Target, a pyridoxamine 5'-phosphate oxidase N-terminal domain-containing protein from Actinomycetes: MPSWQPDWSAVPAPLADFWTEYHLCTLSTLDRDGAPHAVPVGATLDVEQQCAWVITRRGSQKVRNLLRDPRLSITQVDRGRWASIVGTGEVLEDDESVARACAMYAARYRPPTPNPERVAVRVAVARIRGSAQVLASE

Starting design, an 89-residue minibinder: MEEDDNLKEFSEEERKFLRELSEKFLKENVEKFKKGEIDYGIVFLEEVEFKGKKFKPFFIVMNKNFFVVFTDPSGKMYMARYPKEEYLR

This is the structural model for those sequences.
Amino acid sequence: MPSWQPDWSAVPAPLADFWTEYHLCTLSTLDRDGAPHAVPVGATLDVEQQCAWVITRRGSQKVRNLLRDPRLSITQVDRGRWASIVGTGEVLEDDESVARACAMYAARYRPPTPNPERVAVRVAVARIRGSAQVLASE
Amino acid sequence: MEEDDNLKEFSEEERKFLRELSEKFLKENVEKFKKGEIDYGIVFLEEVEFKGKKFKPFFIVMNKNFFVVFTDPSGKMYMARYPKEEYLR
Repeated sequence: MPSWQPDWSAVPAPLADFWTEYHLCTLSTLDRDGAPHAVPVGATLDVEQQCAWVITRRGSQKVRNLLRDPRLSITQVDRGRWASIVGTGEVLEDDESVARACAMYAARYRPPTPNPERVAVRVAVARIRGSAQVLASE
Repeated sequence: MEEDDNLKEFSEEERKFLRELSEKFLKENVEKFKKGEIDYGIVFLEEVEFKGKKFKPFFIVMNKNFFVVFTDPSGKMYMARYPKEEYLR
């Protein structure tokens, strides 16, 4: 049952590399009745701020879900390599949070389109599950 | 100007270089913003190098602030915040 319990001073190199590579992710949140809601997102792992980020639009379904129930998962898969963040998301609208999340996104993917409705989801990481080679210690 | 509290990730020489360059980039891009050449969002700036280490700079326009951000090859980020109120007078 491989998982990484956060020790931000000791992030395994293959795990950090996997979250740097260009991979789109699936964000899972909970609808009002507890049903899963899953959509594609870009996500970034922020070792310096000890969190993950998702950028999105205020008023979206994923934001409404997180405001009601902050539990989430973020999964990326590349054939046999996979990682799944389990944690909670906080929706942030302040300039500094949105700017940092956007800059992290731009560094991993491409510049996000201008969007004054943009918000940042800061993810407190409870654990990361994944394939053994992504979570390998060393 | 307000720097990222995690500036321990960069050497003192790197911080000085990035701070000075941040102020230069800010002045140049605020003028473009005032002329309407830049609007809300992220603008990629020309890559820079200091002692063999390459940094990718961004200029960011948000609601109340400008930011200048540098990323190093490992993805570490130097981020400077500039309140619009202080720079649009």

The binder lays its strands across a target helix that includes Asp95, Ala99, Arg100 and Ala103. It also reaches the target's proline-rich loop from Pro111 to Pro116, and target Glu48 on another loop. Below, residues belong to the binder unless assigned to the target. All structures and outcomes are computed predictions, and none has been checked by experiment.

## Variant 1

Ile42Met/Met62His is far less likely to bind than the start, by the model. Ile42 originally rests against target Cys102 and Pro112, and Met62 against target Asp95, Val98 and Ala99. The variant cannot be placed reliably, so disruption of this largely nonpolar packing is only an inference.

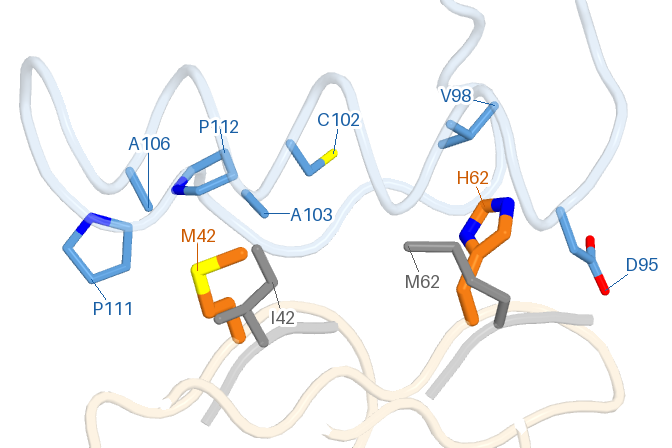
Ile42Met/Met62His near target Asp95, Val98, Cys102 and Pro112, with old side chains gray, new ones orange and target residues blue. Here and below, any dashes link polar atoms that lie close in one sampled model; the description keeps to bonds found in a majority of the models.

## Variant 2

By the score, Phe44Tyr/Asn65Phe is far inferior to the start, and its position on the target is uncertain. It adds a hydroxyl to a ring that lay against target Ala106 and Pro111, and removes the amide that hydrogen-bonded to target Asp95. Either change could be responsible.

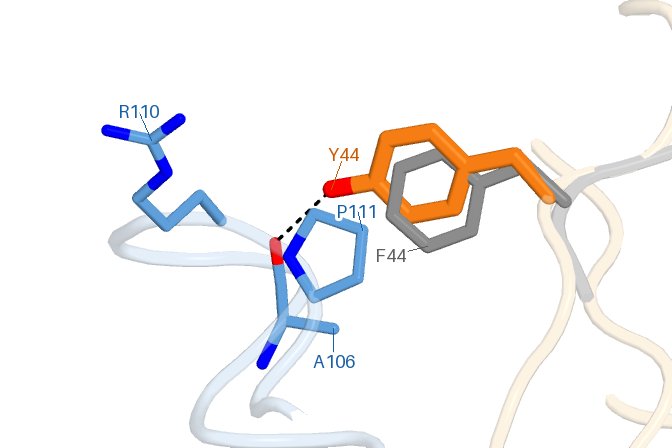
Phe44Tyr beside target Ala106, Arg110 and Pro111.

## Variant 3

Asn65Met/Phe67Tyr is much less likely to bind than the start, according to the model, which finds no dependable arrangement. Both positions lie on the fourth strand. Methionine cannot reproduce the side-chain hydrogen bond to target Asp95, and tyrosine adds polarity where Phe67 met target Asp95, Glu96 and Ala99.

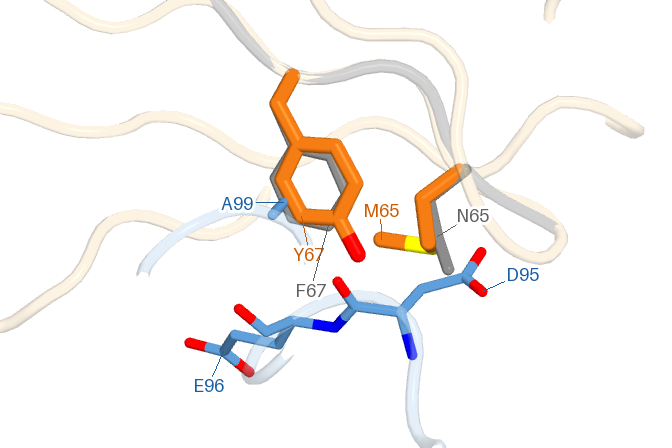
Asn65Met/Phe67Tyr laid onto the earlier pose, with target Asp95, Glu96 and Ala99.

## Variant 4

The loop pair Tyr40Glu/Asn63Gly is inferior to the start by the score. Glu40 gives up the ring's contacts with target Asn115 and Pro116, while Gly63 loses a backbone hydrogen bond to target Asp95 and only grazes target Thr20. The binder shifts, and Met62 and Asn65 also lose contacts with target Asp95, suggesting a loosened anchor.

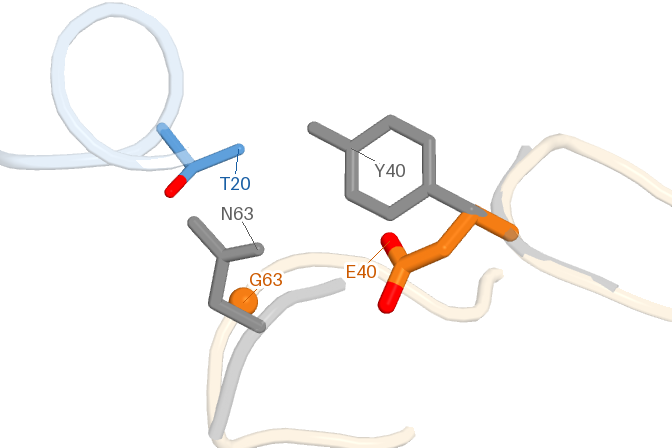
Tyr40Glu/Asn63Gly near target Thr20, with the old binder laid onto the new pose.

## Variant 5

The model makes Asn6Asp/Met79His far less likely to bind than the start and yields no trustworthy complex. Asn6 had no lasting target contact, whereas Met79, on the fifth strand, lay against target Ala99 and Arg100. A polar ring may suit that patch poorly, though its effect is not isolated.

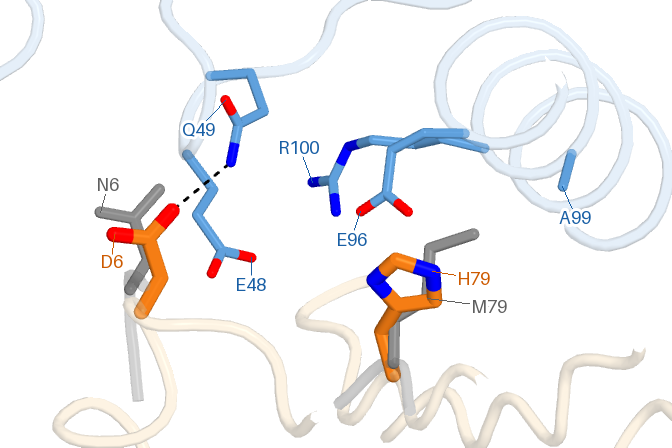
Asn6Asp/Met79His with target Glu48, Gln49, Ala99 and Arg100.

## Variant 6

Met62Val/Arg81Tyr scores as far inferior to the start. Arg81 had no consistent partner on the target, and valine may be too short to replace Met62 against target Asp95, Val98 and Ala99. Without a reliable placement, the new contacts are unknown.

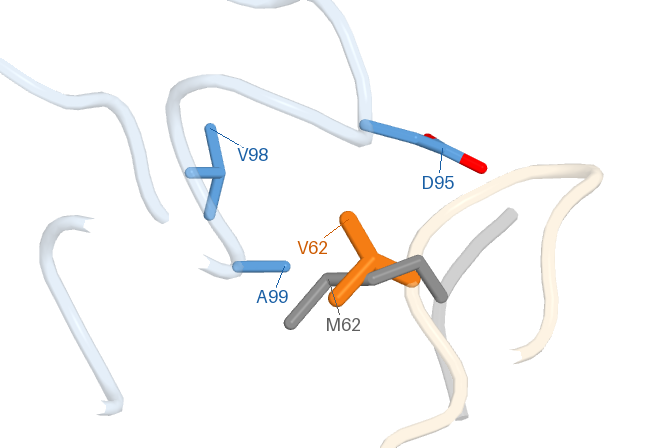
Met62Val laid onto the earlier pose, beside target Asp95, Val98 and Ala99.

## Variant 7

With Phe44Asn/Ile60Phe, modelled binding is much less likely than for the start. Phe60 extends its reach from target Ala99 to target Cys102 and Ala103, while Asn44 keeps target Pro111 but loses target Ala106. The binder moves, and Glu9, Ile42 and Phe58 each give up packing, so the larger ring may gain its contacts at the expense of others.

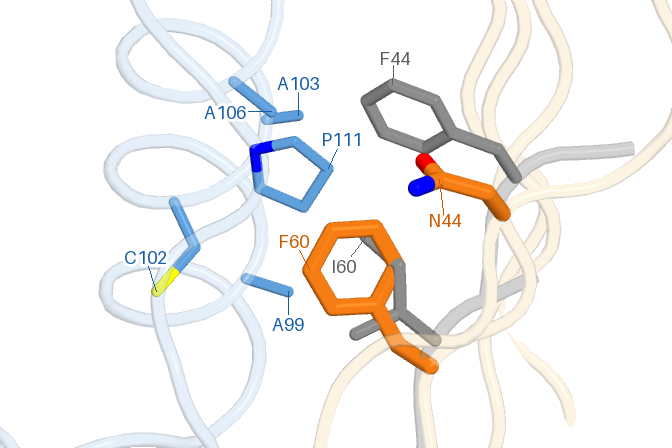
Phe44Asn/Ile60Phe with target Ala99, Cys102, Ala103, Ala106 and Pro111.

## Variant 8

Asp4Leu/Asn63Lys is superior to the start by the score and becomes the running best. Asp4 only brushed target Gln49, and Leu4 has no stable contact here. Lys63 keeps the backbone hydrogen bond to target Asp95 but brings a positive charge near target Arg58, and Glu9 comes away from target Glu48. These loop contacts do not clearly explain the gain.

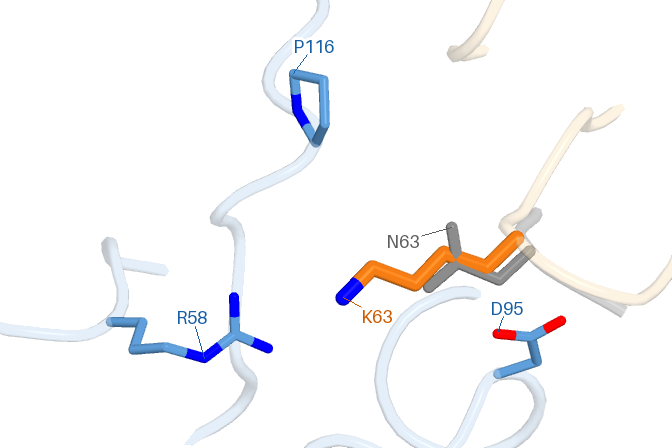
Asn63Lys near target Arg58, Asp95 and Pro116.

## Variant 9

By the model, Tyr40His/Met62Ile is far less likely to bind than the running best. Ile62 retains methionine's partners, but His40 leaves target Asn115 and Pro116 and merely skims target Pro114. Lys63 trades its backbone bond to target Asp95 for a hydrogen bond to the backbone of target Glu93. Losing the tyrosine's packing against proline is one plausible cost.

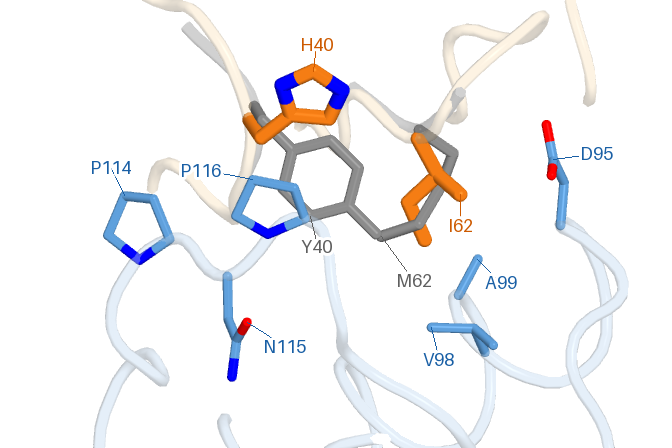
Tyr40His/Met62Ile with target Asp95, Val98, Pro114 and Pro116.

## Variant 10

Lys76Arg/Met79Gln is far inferior by the score. Both fifth-strand positions go from packing to glancing contact, Arg76 with target Glu48 and Gln79 with target Ala99, Arg100 and now Glu96. New packing of Asn6 against target Glu48 and Phe58 against target Ala106 apparently fails to compensate.

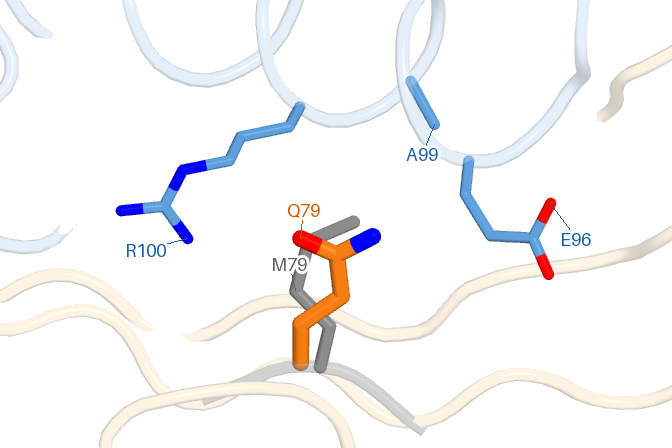
Met79Gln beside target Glu96, Ala99 and Arg100.

## Variant 11

Glu9Ala/Ile42Val is more likely to bind, by the model, and both mutations join the running best. Val42, on the first strand, keeps target Pro112 and releases target Cys102, while Phe58 gains target Ala106 and Ala107. Glu9 had no persistent contact, and Ala9 just brushes target Glu48. The smaller valine may let the sheet settle, or removing an acid near target Glu48 may ease repulsion.

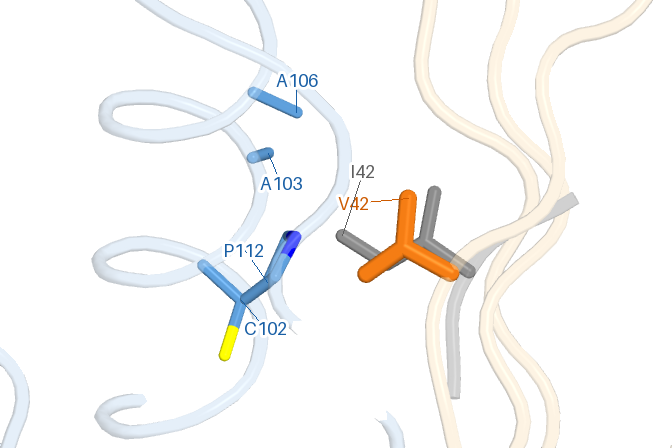
Ile42Val with target Cys102, Ala103, Ala106 and Pro112.

## Variant 12

The score rates Val42Ala/Asn65Met far inferior to the running best. Ala42 hardly reaches target Pro111 and Pro112, and Phe58 loses target Ala103. Met65 lies against target Asp95 and keeps the backbone hydrogen bond, but lacks the side-chain one. Both the trimmed side chain and the missing amide could contribute.

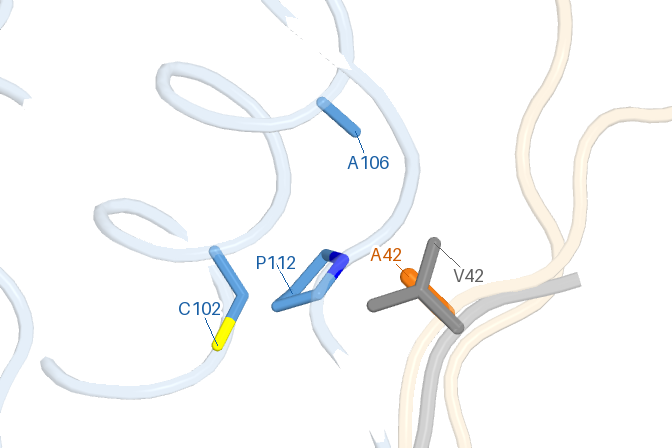
Val42Ala near target Cys102, Ala106 and Pro112.

## Variant 13

For Tyr40Thr/Met62Trp, the model finds binding far less likely and offers no credible placement. Threonine removes the ring that met target Asn115 and Pro116, and tryptophan may be too bulky for methionine's place against target Val98 and Ala99.

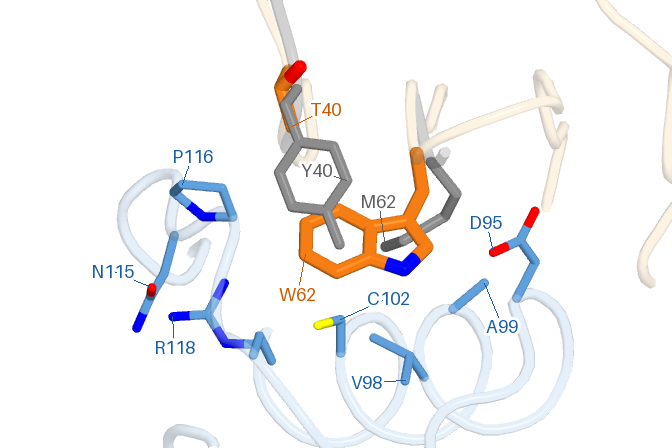
Tyr40Thr/Met62Trp with target Val98, Ala99, Asn115 and Pro116.

## Variant 14

Ala9His/Val69Trp comes out far inferior by the score. His9 turns a faint contact with target Glu48 into a hydrogen bond, and Trp69, on the fourth strand, adds target Arg100 to valine's contact with target Ala103. However, Phe58, Lys76 and Met77 each lose packing, which suggests that the large indole crowds its neighbours.

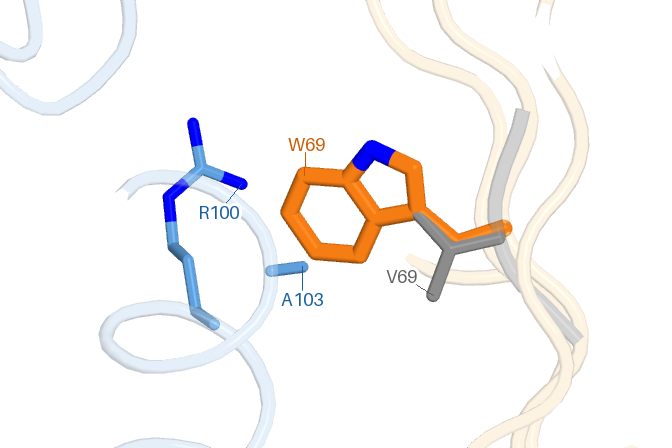
Val69Trp beside target Arg100 and Ala103.

## Variant 15

Asp5Ser/Phe58Tyr is more likely to bind, by the model, and is carried forward as the running best. Ser5 gives up a salt bridge to target Arg100. On the third strand, Tyr58 keeps target Ala106 but loses target Ala103 and Ala107. Val42 gains target Pro111 as Phe44 leaves target Ala106 and Pro111. With contacts mostly lost, the improvement is unexplained.

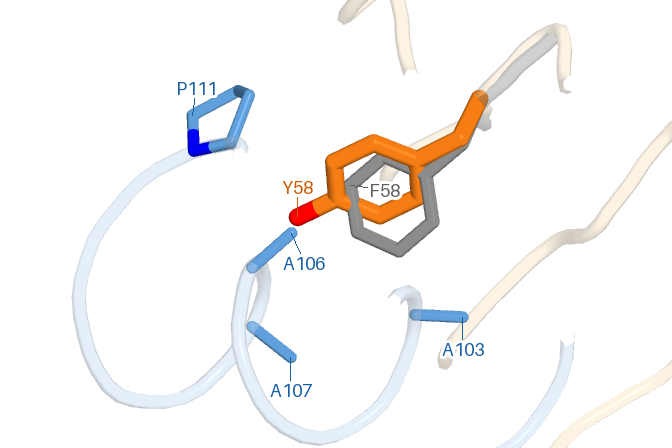
Phe58Tyr with target Ala103, Ala106, Ala107 and Pro111.

## Variant 16

By the score, Val42Tyr/Met79Glu is far inferior. Tyr42 keeps target Pro112 and exchanges target Pro111 for target Cys102 and Pro114. Glu79 replaces methionine's packing with a salt bridge to target Arg100, and Arg81 forms another with target Glu96, but Met77 loses its backbone hydrogen bond to target Glu48. Charged groups must shed water to pair, so the bridges may not repay these losses.

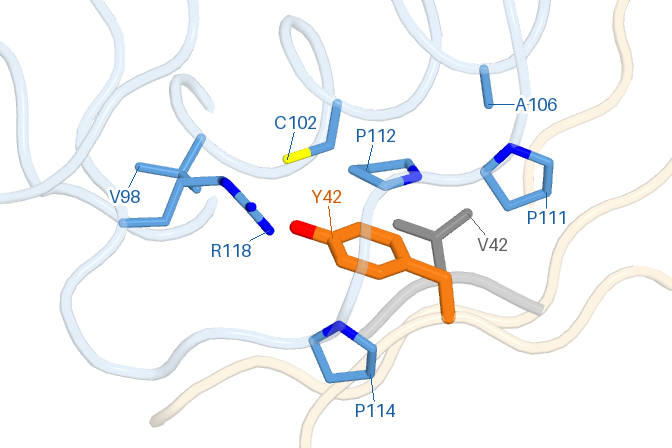
Val42Tyr among target Cys102, Pro111, Pro112 and Pro114.

## Variant 17

Ile60Thr/Lys63Leu makes binding much less likely in the model. Thr60 still meets target Ala99, and Leu63 keeps the backbone bond to target Asp95, sheds the charge near target Arg58 and reaches target Pro116. Phe44 regains its contacts, while Val42 loses target Pro111 and Val69 loses target Ala103. A hydroxyl in a nonpolar patch may be costly, but the contacts give no clear cause.

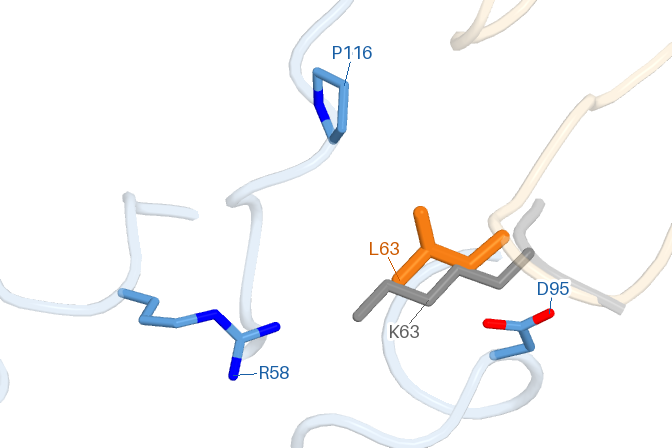
Lys63Leu near target Arg58, Asp95 and Pro116.

## Variant 18

Tyr58Met/Lys76Asn is about level by the score, and the running best stays. Met58 spans target Ala103, Ala106 and Ala107, where tyrosine met only the middle one. Asn76, like lysine, scarcely reaches target Glu48. Phe44 recovers its packing and Val69 loses target Ala103, so this area seems to allow alternative arrangements.

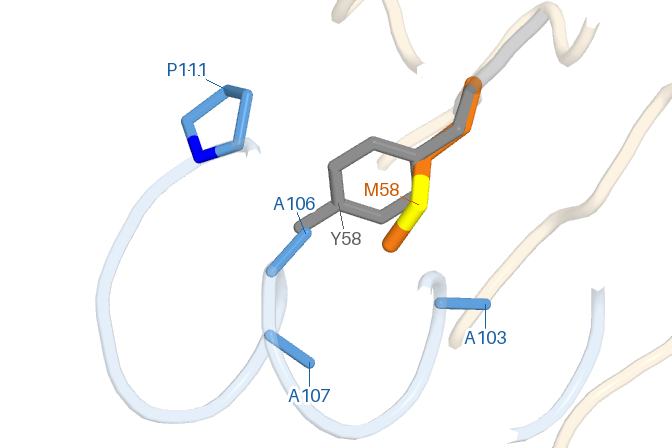
Tyr58Met with target Ala103, Ala106, Ala107 and Pro111.

## Variant 19

Asn65Gln/Met79Gln is far less likely to bind, by the model. The longer Gln65 rests against target Asp95 and keeps the backbone hydrogen bond, but loses the side-chain one. Gln79 swaps packing against target Ala99 and Arg100 for a hydrogen bond to that arginine. Phe44 regains contacts as Val42 and Val69 lose some. Amide reach at position 65 and nonpolar surface at 79 may both matter.

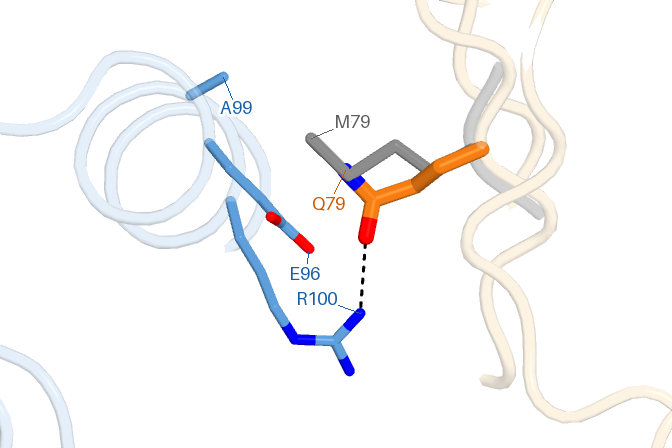
Met79Gln with target Glu96, Ala99 and Arg100.

## The overall best

Variant 15 is the overall best: MEELSNLKAFSEEERKFLRELSEKFLKENVEKFKKGEIDYGVVFLEEVEFKGKKFKPYFIVMKKNFFVVFTDPSGKMYMARYPKEEYLR

It carries Asp4Leu/Asp5Ser/Glu9Ala/Ile42Val/Phe58Tyr/Asn63Lys and is far superior to the start by the score. Its interface is predicted with confidence, and Leu4 here rests against target Glu96.

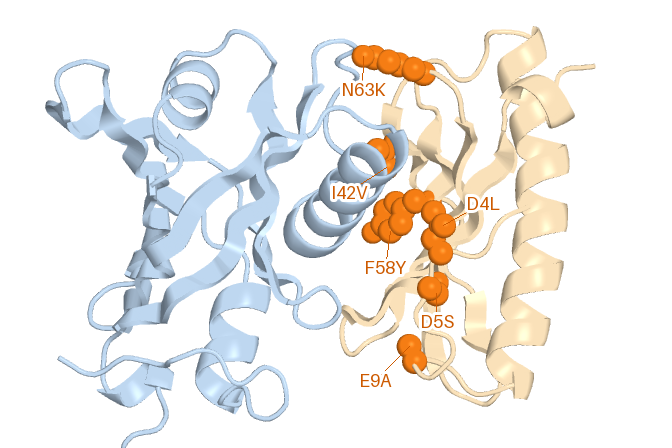
The whole final complex, with the target pale blue, the binder pale orange and side chains that differ from the start as orange spheres.

## What the target wants

Because the mutations come in pairs, preferences at single positions are inferences. The predictions favor a polar anchor on target Asp95, made by the backbone of residues 63 to 65 and the short amide of Asn65, along with a backbone hydrogen bond from Met77 to target Glu48. Along the target helix, they favor a nonpolar face of Ile60, Met62, Phe67, Val69, Met77 and Met79. At the target's proline-rich loop, they favor tyrosine at binder position 40 and a compact branched residue such as valine at 42. Position 58 appears more tolerant, accepting phenylalanine, tyrosine or methionine.

The predictions argue against replacing Tyr40, Met62 or Asn65, against polar side chains at 79, and against large changes in size at 42, 60 or 69. An extra hydrogen bond or salt bridge is generally disfavored when it comes at the cost of existing packing.